Scientist: An arginine on one of the target's loops sits beside a stretch of strands bearing hydrophobic side chains. That is the site for our nanobody, on a VOC domain-containing protein from Paenibacillus.

Target: MTGAKHGEIARRSGELKEPRLVIRVDDVEGMIERIMQSGGKIIKQRTEIAEIGMVYASFEDTEGNIVNIVGDM

Starting nanobody: QVQLVESGGGLVQAGGSLRLSCAASGRTSSLATMGWFRQAPGKERESVAAIYLSDGDTHYADSVKGRFTISRDNSKNTVYLQMNSLKPEDTAVYYCAAAPLEVVNEPELYAYWGQGTQVTVSS

In silico complex, binder last:
Amino acid sequence: MTGAKHGEIARRSGELKEPRLVIRVDDVEGMIERIMQSGGKIIKQRTEIAEIGMVYASFEDTEGNIVNIVGDM
Amino acid sequence: QVQLVESGGGLVQAGGSLRLSCAASGRTSSLATMGWFRQAPGKERESVAAIYLSDGDTHYADSVKGRFTISRDNSKNTVYLQMNSLKPEDTAVYYCAAAPLEVVNEPELYAYWGQGTQVTVSS
């Protein structure tokens, strides 16, 4: 499966607030490991959302953006 | 472990206003987003507005920008949707929803939903 597409560079912040990115992945734990190995900062550790059968984590990319990664439990 | 209860729906003439409320109870500390969706007969459910509970940032569907405002009380347990300049096309069942992560238009990631409140805008 191809990974999630990277978003295009958004318009200047400050005049238009963009929603935080949500990236769907097959393996949230594996993605967390790759992010940490690449120097990303995990903001929210793997968290289960049992009511909907999903897991998510959040990280801060090297530009300071908060990004959510989600996957099936 | 979170319950959402909407109120404030009703019948209003075009050009009028309504204010919807959504009270959250239970383990609300896990919530990161509260928002409003709506569904008109024969149409797909659509995002209307969302607010991130950490910083108060708001997001709106294009069709309601300038007319609707989402806000929250100091406790972050209640959110409101102020709907001004209502049009017949705003007629729908409005649902409050909440998610444990910051999302806007990803309905499958909203873990908690209210039962909905009818808004009917007559011409």
């Amino acid at each position: 499966m191809t990974g999630a597409k990277h978003g295009e560079i958004a318009r200047r912040s400050g005049e238009l607030k963009e929603p935080r990115l949500v990236i769907r992945v097959d393996d949230v734990e594996g993605m967390i490991e790759r992010i940490m190995q690449s120097g990303g900062k995990i903001i929210k550790q793997r968290t289960e959302i049992a009511e909907i059968g999903m897991v998510y984590a959040s990280f801060e990319d090297t530009e300071g953006n908060i990004v959510n990664i989600v996957g099936d439990m | 472990q979170v319950q959402l209860v909407e109120s404030g729906g009703g019948l209003v003439q075009a050009g009028g206003s309504l204010r919807l409320s959504c009270a959250a109870s239970g383990r609300t500390s896990s919530l990161a987003t509260m928002g409003w969706f709506r569904q008109a007969p024969g149409k797909e459910r659509e995002s209307v507005a969302a607010i991130y509970l950490s910083d108060g940032d708001t997001h709106y569907a294009d069709s309601v920008k300038g007319r609707f405002t989402i806000s929250r009380d100091n406790s972050k347990n209640t959110v409101y949707l102020q709907m001004n300049s209502l049009k017949p096309e705003d007629t729908a069942v409005y649902y409050c929803a909440a998610a444990p992560l910051e999302v806007v238009n990803e309905p499958e990631l909203y873990a908690y939903w209210g039962q909905g409140t009818q808004v009917t805008v007559s011409s």

Colleague: That is target R20, numbering each chain sequentially rather than by an antibody scheme. Nothing here has been made or assayed; structures and outcomes alike are computed. Swaps are always in the binder, with positions 52 to 59 in CDR2 and 100 to 112 in CDR3.

Scientist: L109 rests against target M54 and V70, and Y112 hydrogen-bonds to target E51. Does L109->I + Y112->R push predicted affinity up or down?

Colleague: Down, sharply, with no reliable pose. Arginine might seem to suit E51, but losing the ring or reshaping the leucine may spoil the fit.

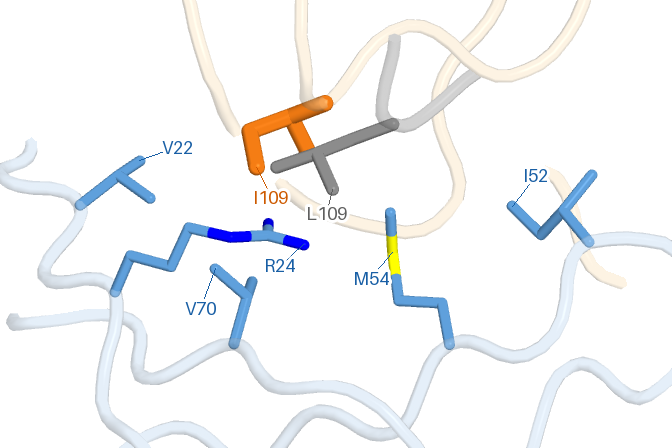
L109->I near target M54 and V70, with the old side chain gray, the new one orange and target residues blue. These views use one predicted model apiece and draw its polar contacts as dashes; only those that persist from model to model count as bonds in the text.

Scientist: P100 meets target I49 and Y56, V104 meets target P19, and E108 forms a salt bridge with target R24. Does P100->Y + V104->W + E108->R + L109->I undermine what the incumbent, still our starting design, does well?

Colleague: Yes, predicted binding falls, and the pose is uncertain. R108 could repel R24, though no swap is isolated.

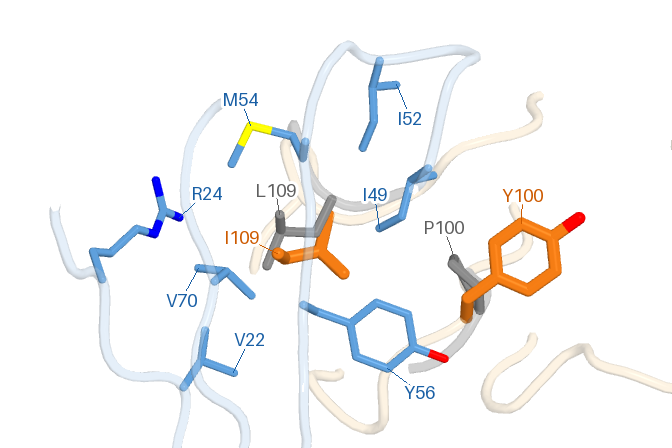
P100->Y and L109->I laid onto the earlier pose, near target I49, Y56 and V70.

Scientist: E102 forms a salt bridge with target R20, and its backbone hydrogen-bonds to target N68. Is it true that E102->R would leave binding unaffected?

Colleague: No, predicted binding collapses, with no dependable placement. An attraction to R20 probably becomes a repulsion.

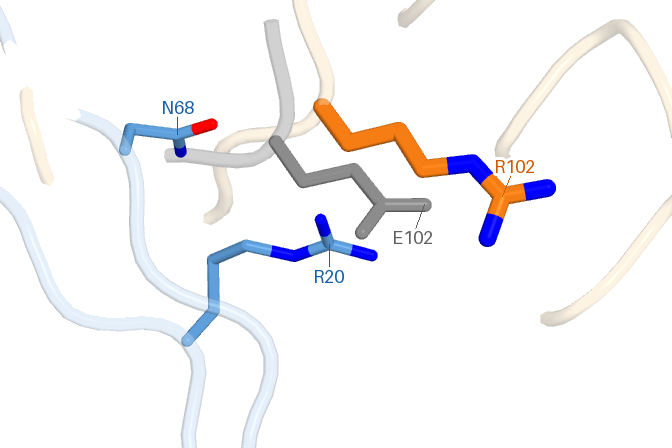
E102->R beside target R20 and N68.

Scientist: Y52 hydrogen-bonds to the backbone of target R20, L101 lies against target Y56 and N68, and Y110 grazes target I52. Before I order Y52->F + L101->N + L109->M + Y110->E, does it hurt binding?

Colleague: Yes, badly, by prediction, and no convincing pose emerges. F52 lacks the hydroxyl and N101 is polar, but the blame cannot be divided.

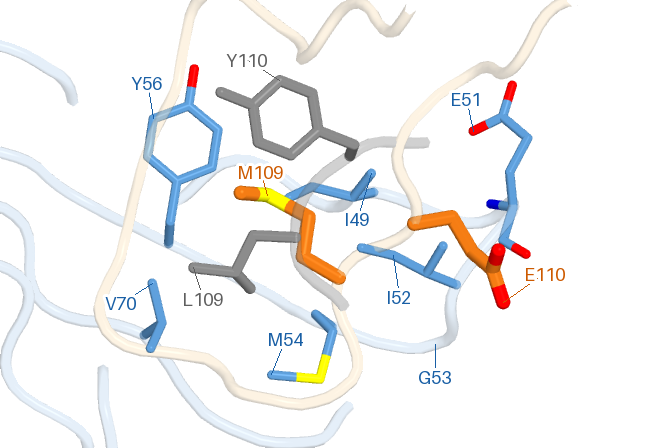
L109->M and Y110->E laid onto the earlier pose, near target I52, M54 and V70.

Scientist: Back to the salt bridge with target R20. Is predicted binding worse or better with E102->N?

Colleague: Worse. N102 still touches R20 and keeps the backbone bond to N68, but the salt bridge goes. Binder D55 loses its own bridge to R20 and Y52 its packing there, while E106 gains target V22. The negative charge seems to matter, perhaps by holding R20 in place.

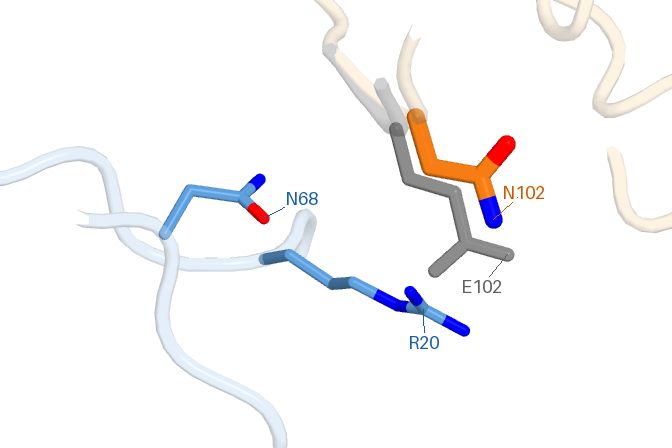
E102->N beside target R20 and N68.

Scientist: Take the leucines against target Y56 and M54. Would L101->G + L109->F be a stronger or weaker candidate?

Colleague: Much weaker, the prediction says, with no trustworthy pose. Glycine may leave a gap, and phenylalanine may crowd the strands.

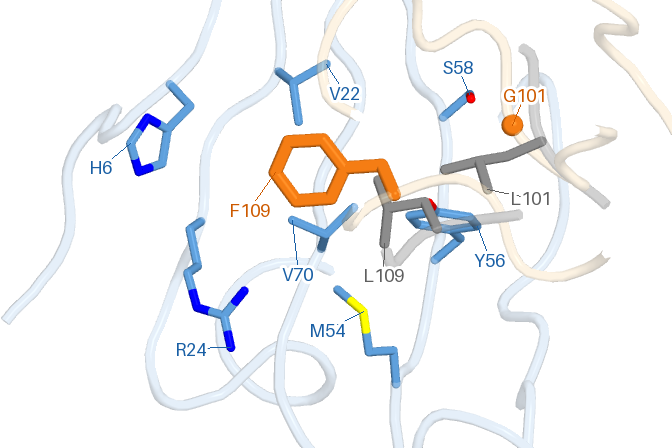
L101->G and L109->F near target M54, Y56 and V70.

Scientist: D57 pairs with target K17, and E106 with target R24. With the contacts at target Y56 and P19 also changing, does D57->S + L101->I + V104->P + E106->Y move predicted affinity up or down?

Colleague: Far down, without a settled pose. Lost charges, different branching or a proline-constrained loop could each contribute.

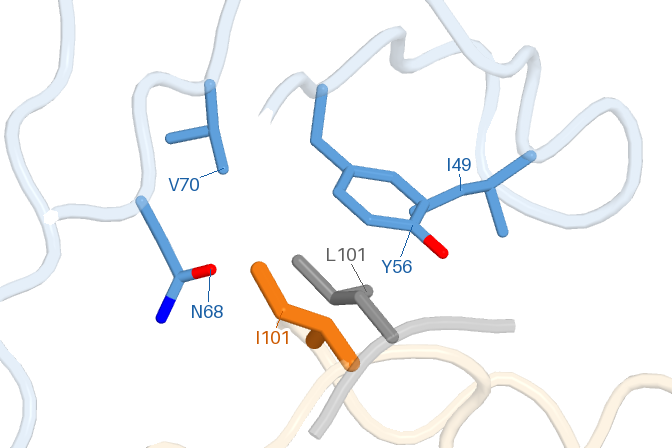
L101->I near target Y56 and N68.

Scientist: Does L109->E alone, against target M54 and V70, undermine the incumbent?

Colleague: Yes, severely in the prediction, and the binder finds no clear position. Burying a charge against that greasy patch is probably costly.

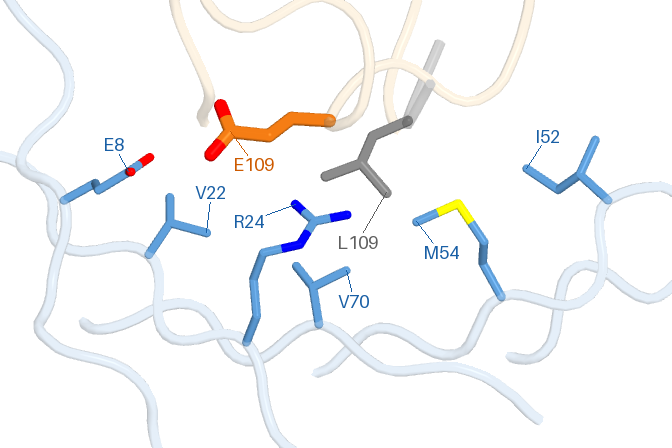
L109->E near target V22, M54 and V70.

Scientist: H59 lies along target K17 and P19. Would H59->F leave binding unaffected?

Colleague: No, predicted binding rises, making this the incumbent. F59 keeps those contacts and adds target E18, although binder E108 loses its packing against R24. A nonpolar ring probably suits the proline and the loop's aliphatic stretches better.

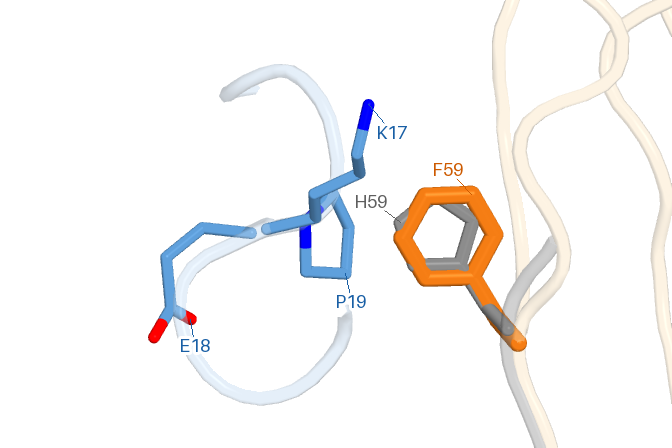
H59->F beside target K17, E18 and P19.

Scientist: In that model P100 touches target I49 and bonds through its backbone to Y56, V104 touches target P19, and E106 and E108 only brush target V22 and I52, respectively. Would I hurt binding by ordering P100->V + V104->W + E106->W + E108->M?

Colleague: No, it is predicted to help, and all are carried forward. V100 keeps its contacts and adds packing against Y56, W104 stays on P19, W106 covers V22 and R24, and M108 reaches R24. Replacing loosely engaged acids with hydrophobic bulk may bury more surface, but credit belongs to the set.

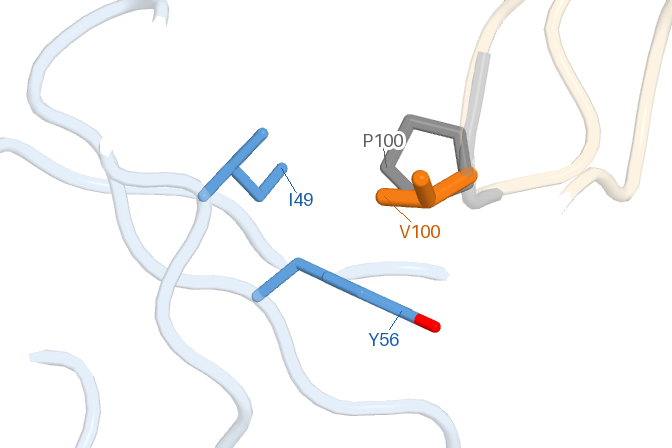
P100->V beside target I49 and Y56.

Scientist: F59 lines the target loop, E102 pairs with target R20, M108 touches target R24, and A111 skims target I49, E51 and I52. Is predicted binding worse or better with F59->Y + E102->N + M108->W + A111->S?

Colleague: Far worse, with no credible pose. E102->N was unfavorable alone, so it is a suspect, though the others may add to the loss.

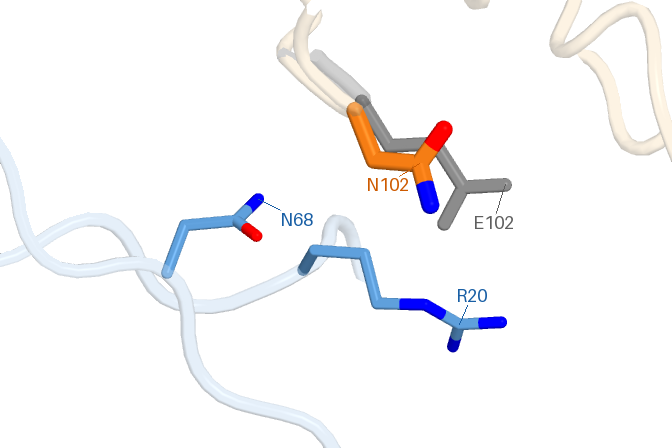
E102->N laid onto the earlier pose, near target R20 and N68.

Scientist: The tyrosines hydrogen-bond to the backbone of target R20 and to target E51. Is Y52->W + Y112->W a stronger or weaker candidate?

Colleague: Much weaker, as modelled. W52 touches P19 and R20, and W112 touches E51, but both hydrogen bonds vanish. Larger rings apparently cannot replace well-placed hydroxyls.

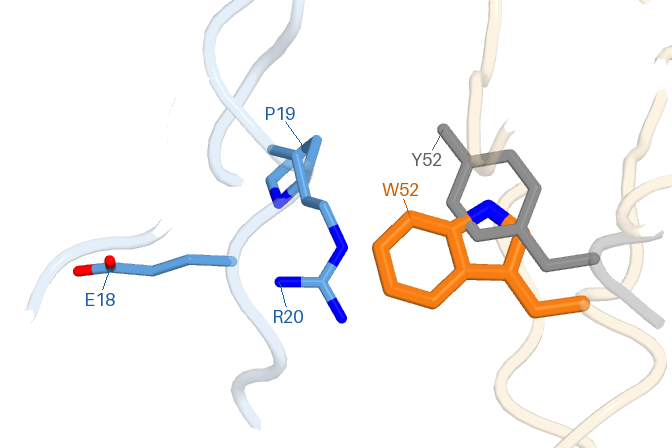
Y52->W beside target E18, P19 and R20.

Scientist: D55 now has no steady target contact, and M108 leans on target R24. Does D55->E + M108->Y send predicted affinity up or down?

Colleague: Up, giving a new incumbent. Y108 hydrogen-bonds to R24 and lies against both it and M54, while E55 stays unengaged. Binder Y52 and D57 gain target L16, D57 bonding to its backbone, although F59 slips off K17 and E102 loses packing against R20. The tyrosine is the likelier cause, but it is not isolated.

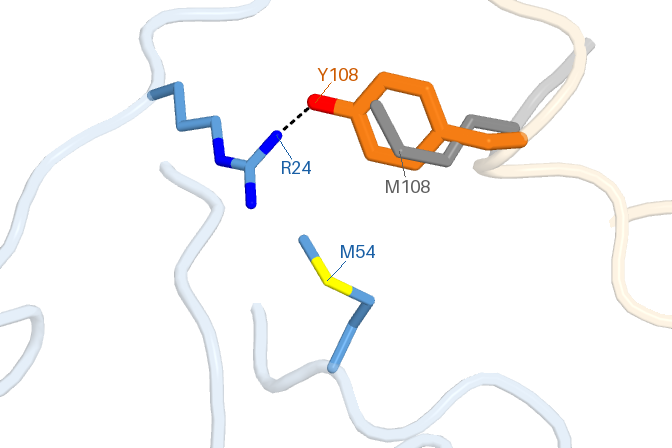
M108->Y beside target R24 and M54.

Scientist: Y52 now meets target L16 and R20, and L109 sits among target V22, M54 and V70. Does Y52->P + L109->R undermine the incumbent?

Colleague: Yes, the predicted loss is large, and the pose is unresolved. Proline gives up the phenol, while arginine presumably brings charge into a hydrophobic patch.

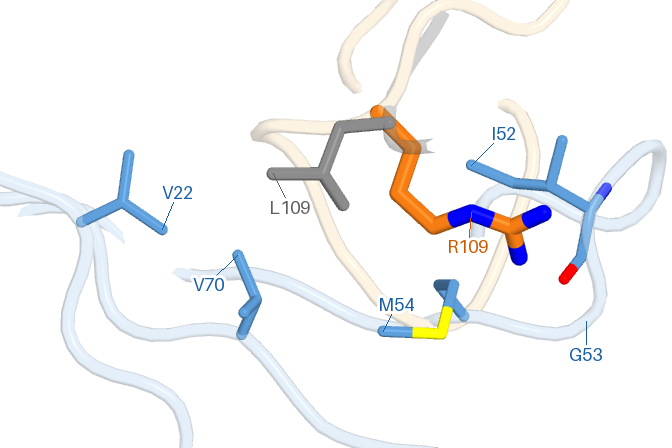
L109->R laid onto the earlier pose, near target V22, M54 and V70.

Scientist: D57 holds target L16, and V100 touches target I49 with a backbone bond to Y56. Is binding unaffected by D57->G + V100->P?

Colleague: No, it is expected to drop. P100 retains those contacts, but G57 hardly reaches L16 and loses the hydrogen bond, which may explain the decline.

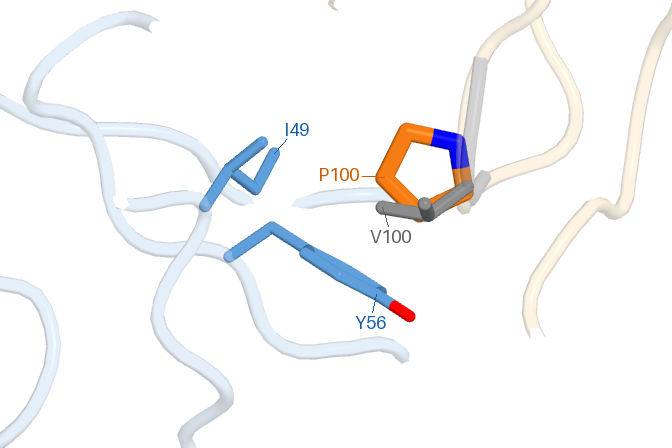
V100->P beside target I49 and Y56.

Scientist: V100 borders target I49, Y108 bonds to target R24, A111 grazes the target loop around E51, and Y112 bonds to E51 itself. Before ordering V100->I + Y108->S + A111->V + Y112->E, should I expect binding to suffer?

Colleague: Yes, heavily, according to the prediction. I100 adds packing against Y56 and V111 meets E51 and I52, but S108 loses R24 and M54, and E112 puts like charges together at E51. CDR2 also leaves L16, while D57 regains K17 and E102 its packing against R20. Losing the tyrosines plausibly outweighs the gains.

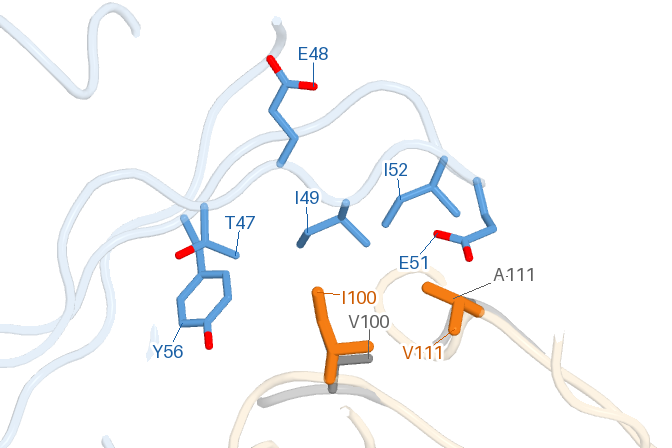
V100->I and A111->V near target I49, E51, I52 and Y56.

Scientist: A111 only skims target I49, E51 and I52. Is predicted binding worse or better with A111->L?

Colleague: Far worse. L111 makes fuller contact with I49 and E51, yet binder Y52 and D57 lose target L16. Extra bulk may shift the whole nanobody, loosening the opposite side.

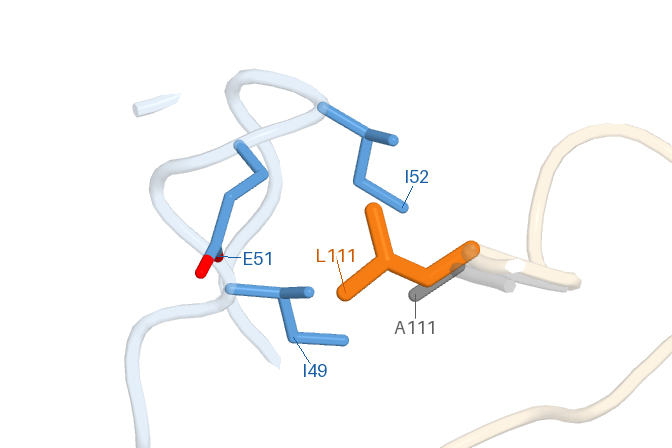
A111->L beside target I49, E51 and I52.

Scientist: D57 bonds to the backbone of target L16, and L101 meets target Y56 and N68. Would D57->E + L101->R be stronger or weaker?

Colleague: Much weaker in the prediction, with no firm pose. Glutamate may overshoot the backbone bond, and arginine may fit the leucine's space poorly.

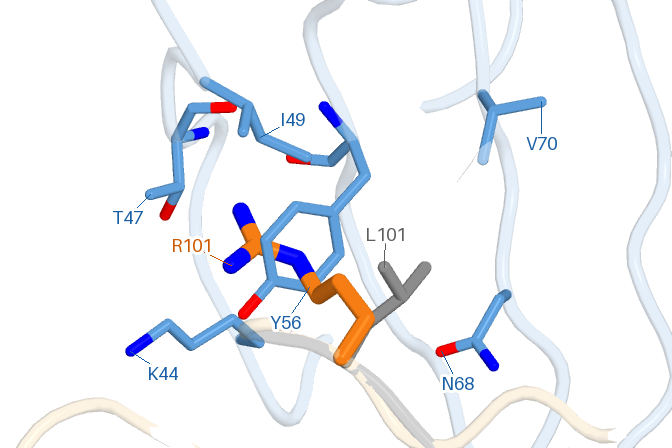
L101->R laid onto the earlier pose, near target Y56 and N68.

Scientist: Which design comes out best overall?

Colleague: The one carrying D55->E + H59->F + P100->V + V104->W + E106->W + E108->Y. It is predicted to bind far better than the start, with a confidently modelled interface.

Final nanobody: QVQLVESGGGLVQAGGSLRLSCAASGRTSSLATMGWFRQAPGKERESVAAIYLSEGDTFYADSVKGRFTISRDNSKNTVYLQMNSLKPEDTAVYYCAAAVLEVWNWPYLYAYWGQGTQVTVSS

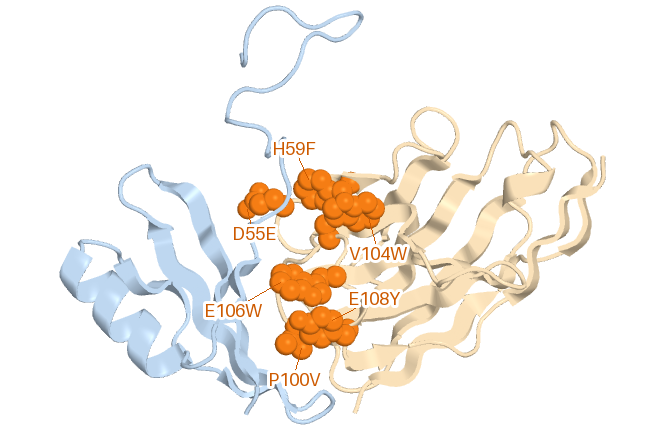
The final complex, with the target pale blue, the binder pale orange and side chains that differ from the start as orange spheres.

Scientist: So what does this target want from a binder?

Colleague: The predictions favor an acid at binder 102 for target R20, and leucines at 101 and 109 against the target's strands, at Y56 and N68 and at V22, M54 and V70. They favor tyrosines that both pack and hydrogen-bond: 52 at R20, 108 at R24 and 112 at E51. Phenylalanine at 59 and aspartate at 57 suit the target loop from L16 to P19. Valine at 100 and tryptophans at 104 and 106 cover target I49, P19 and V22, though they are supported only as part of a group.

The clearest things to avoid are a neutral or positive residue at 102, a charge at 109, and bulk at 111, where the predictions favor the small alanine. Variants replacing the other leucine or those tyrosines also fare poorly, but always alongside other swaps.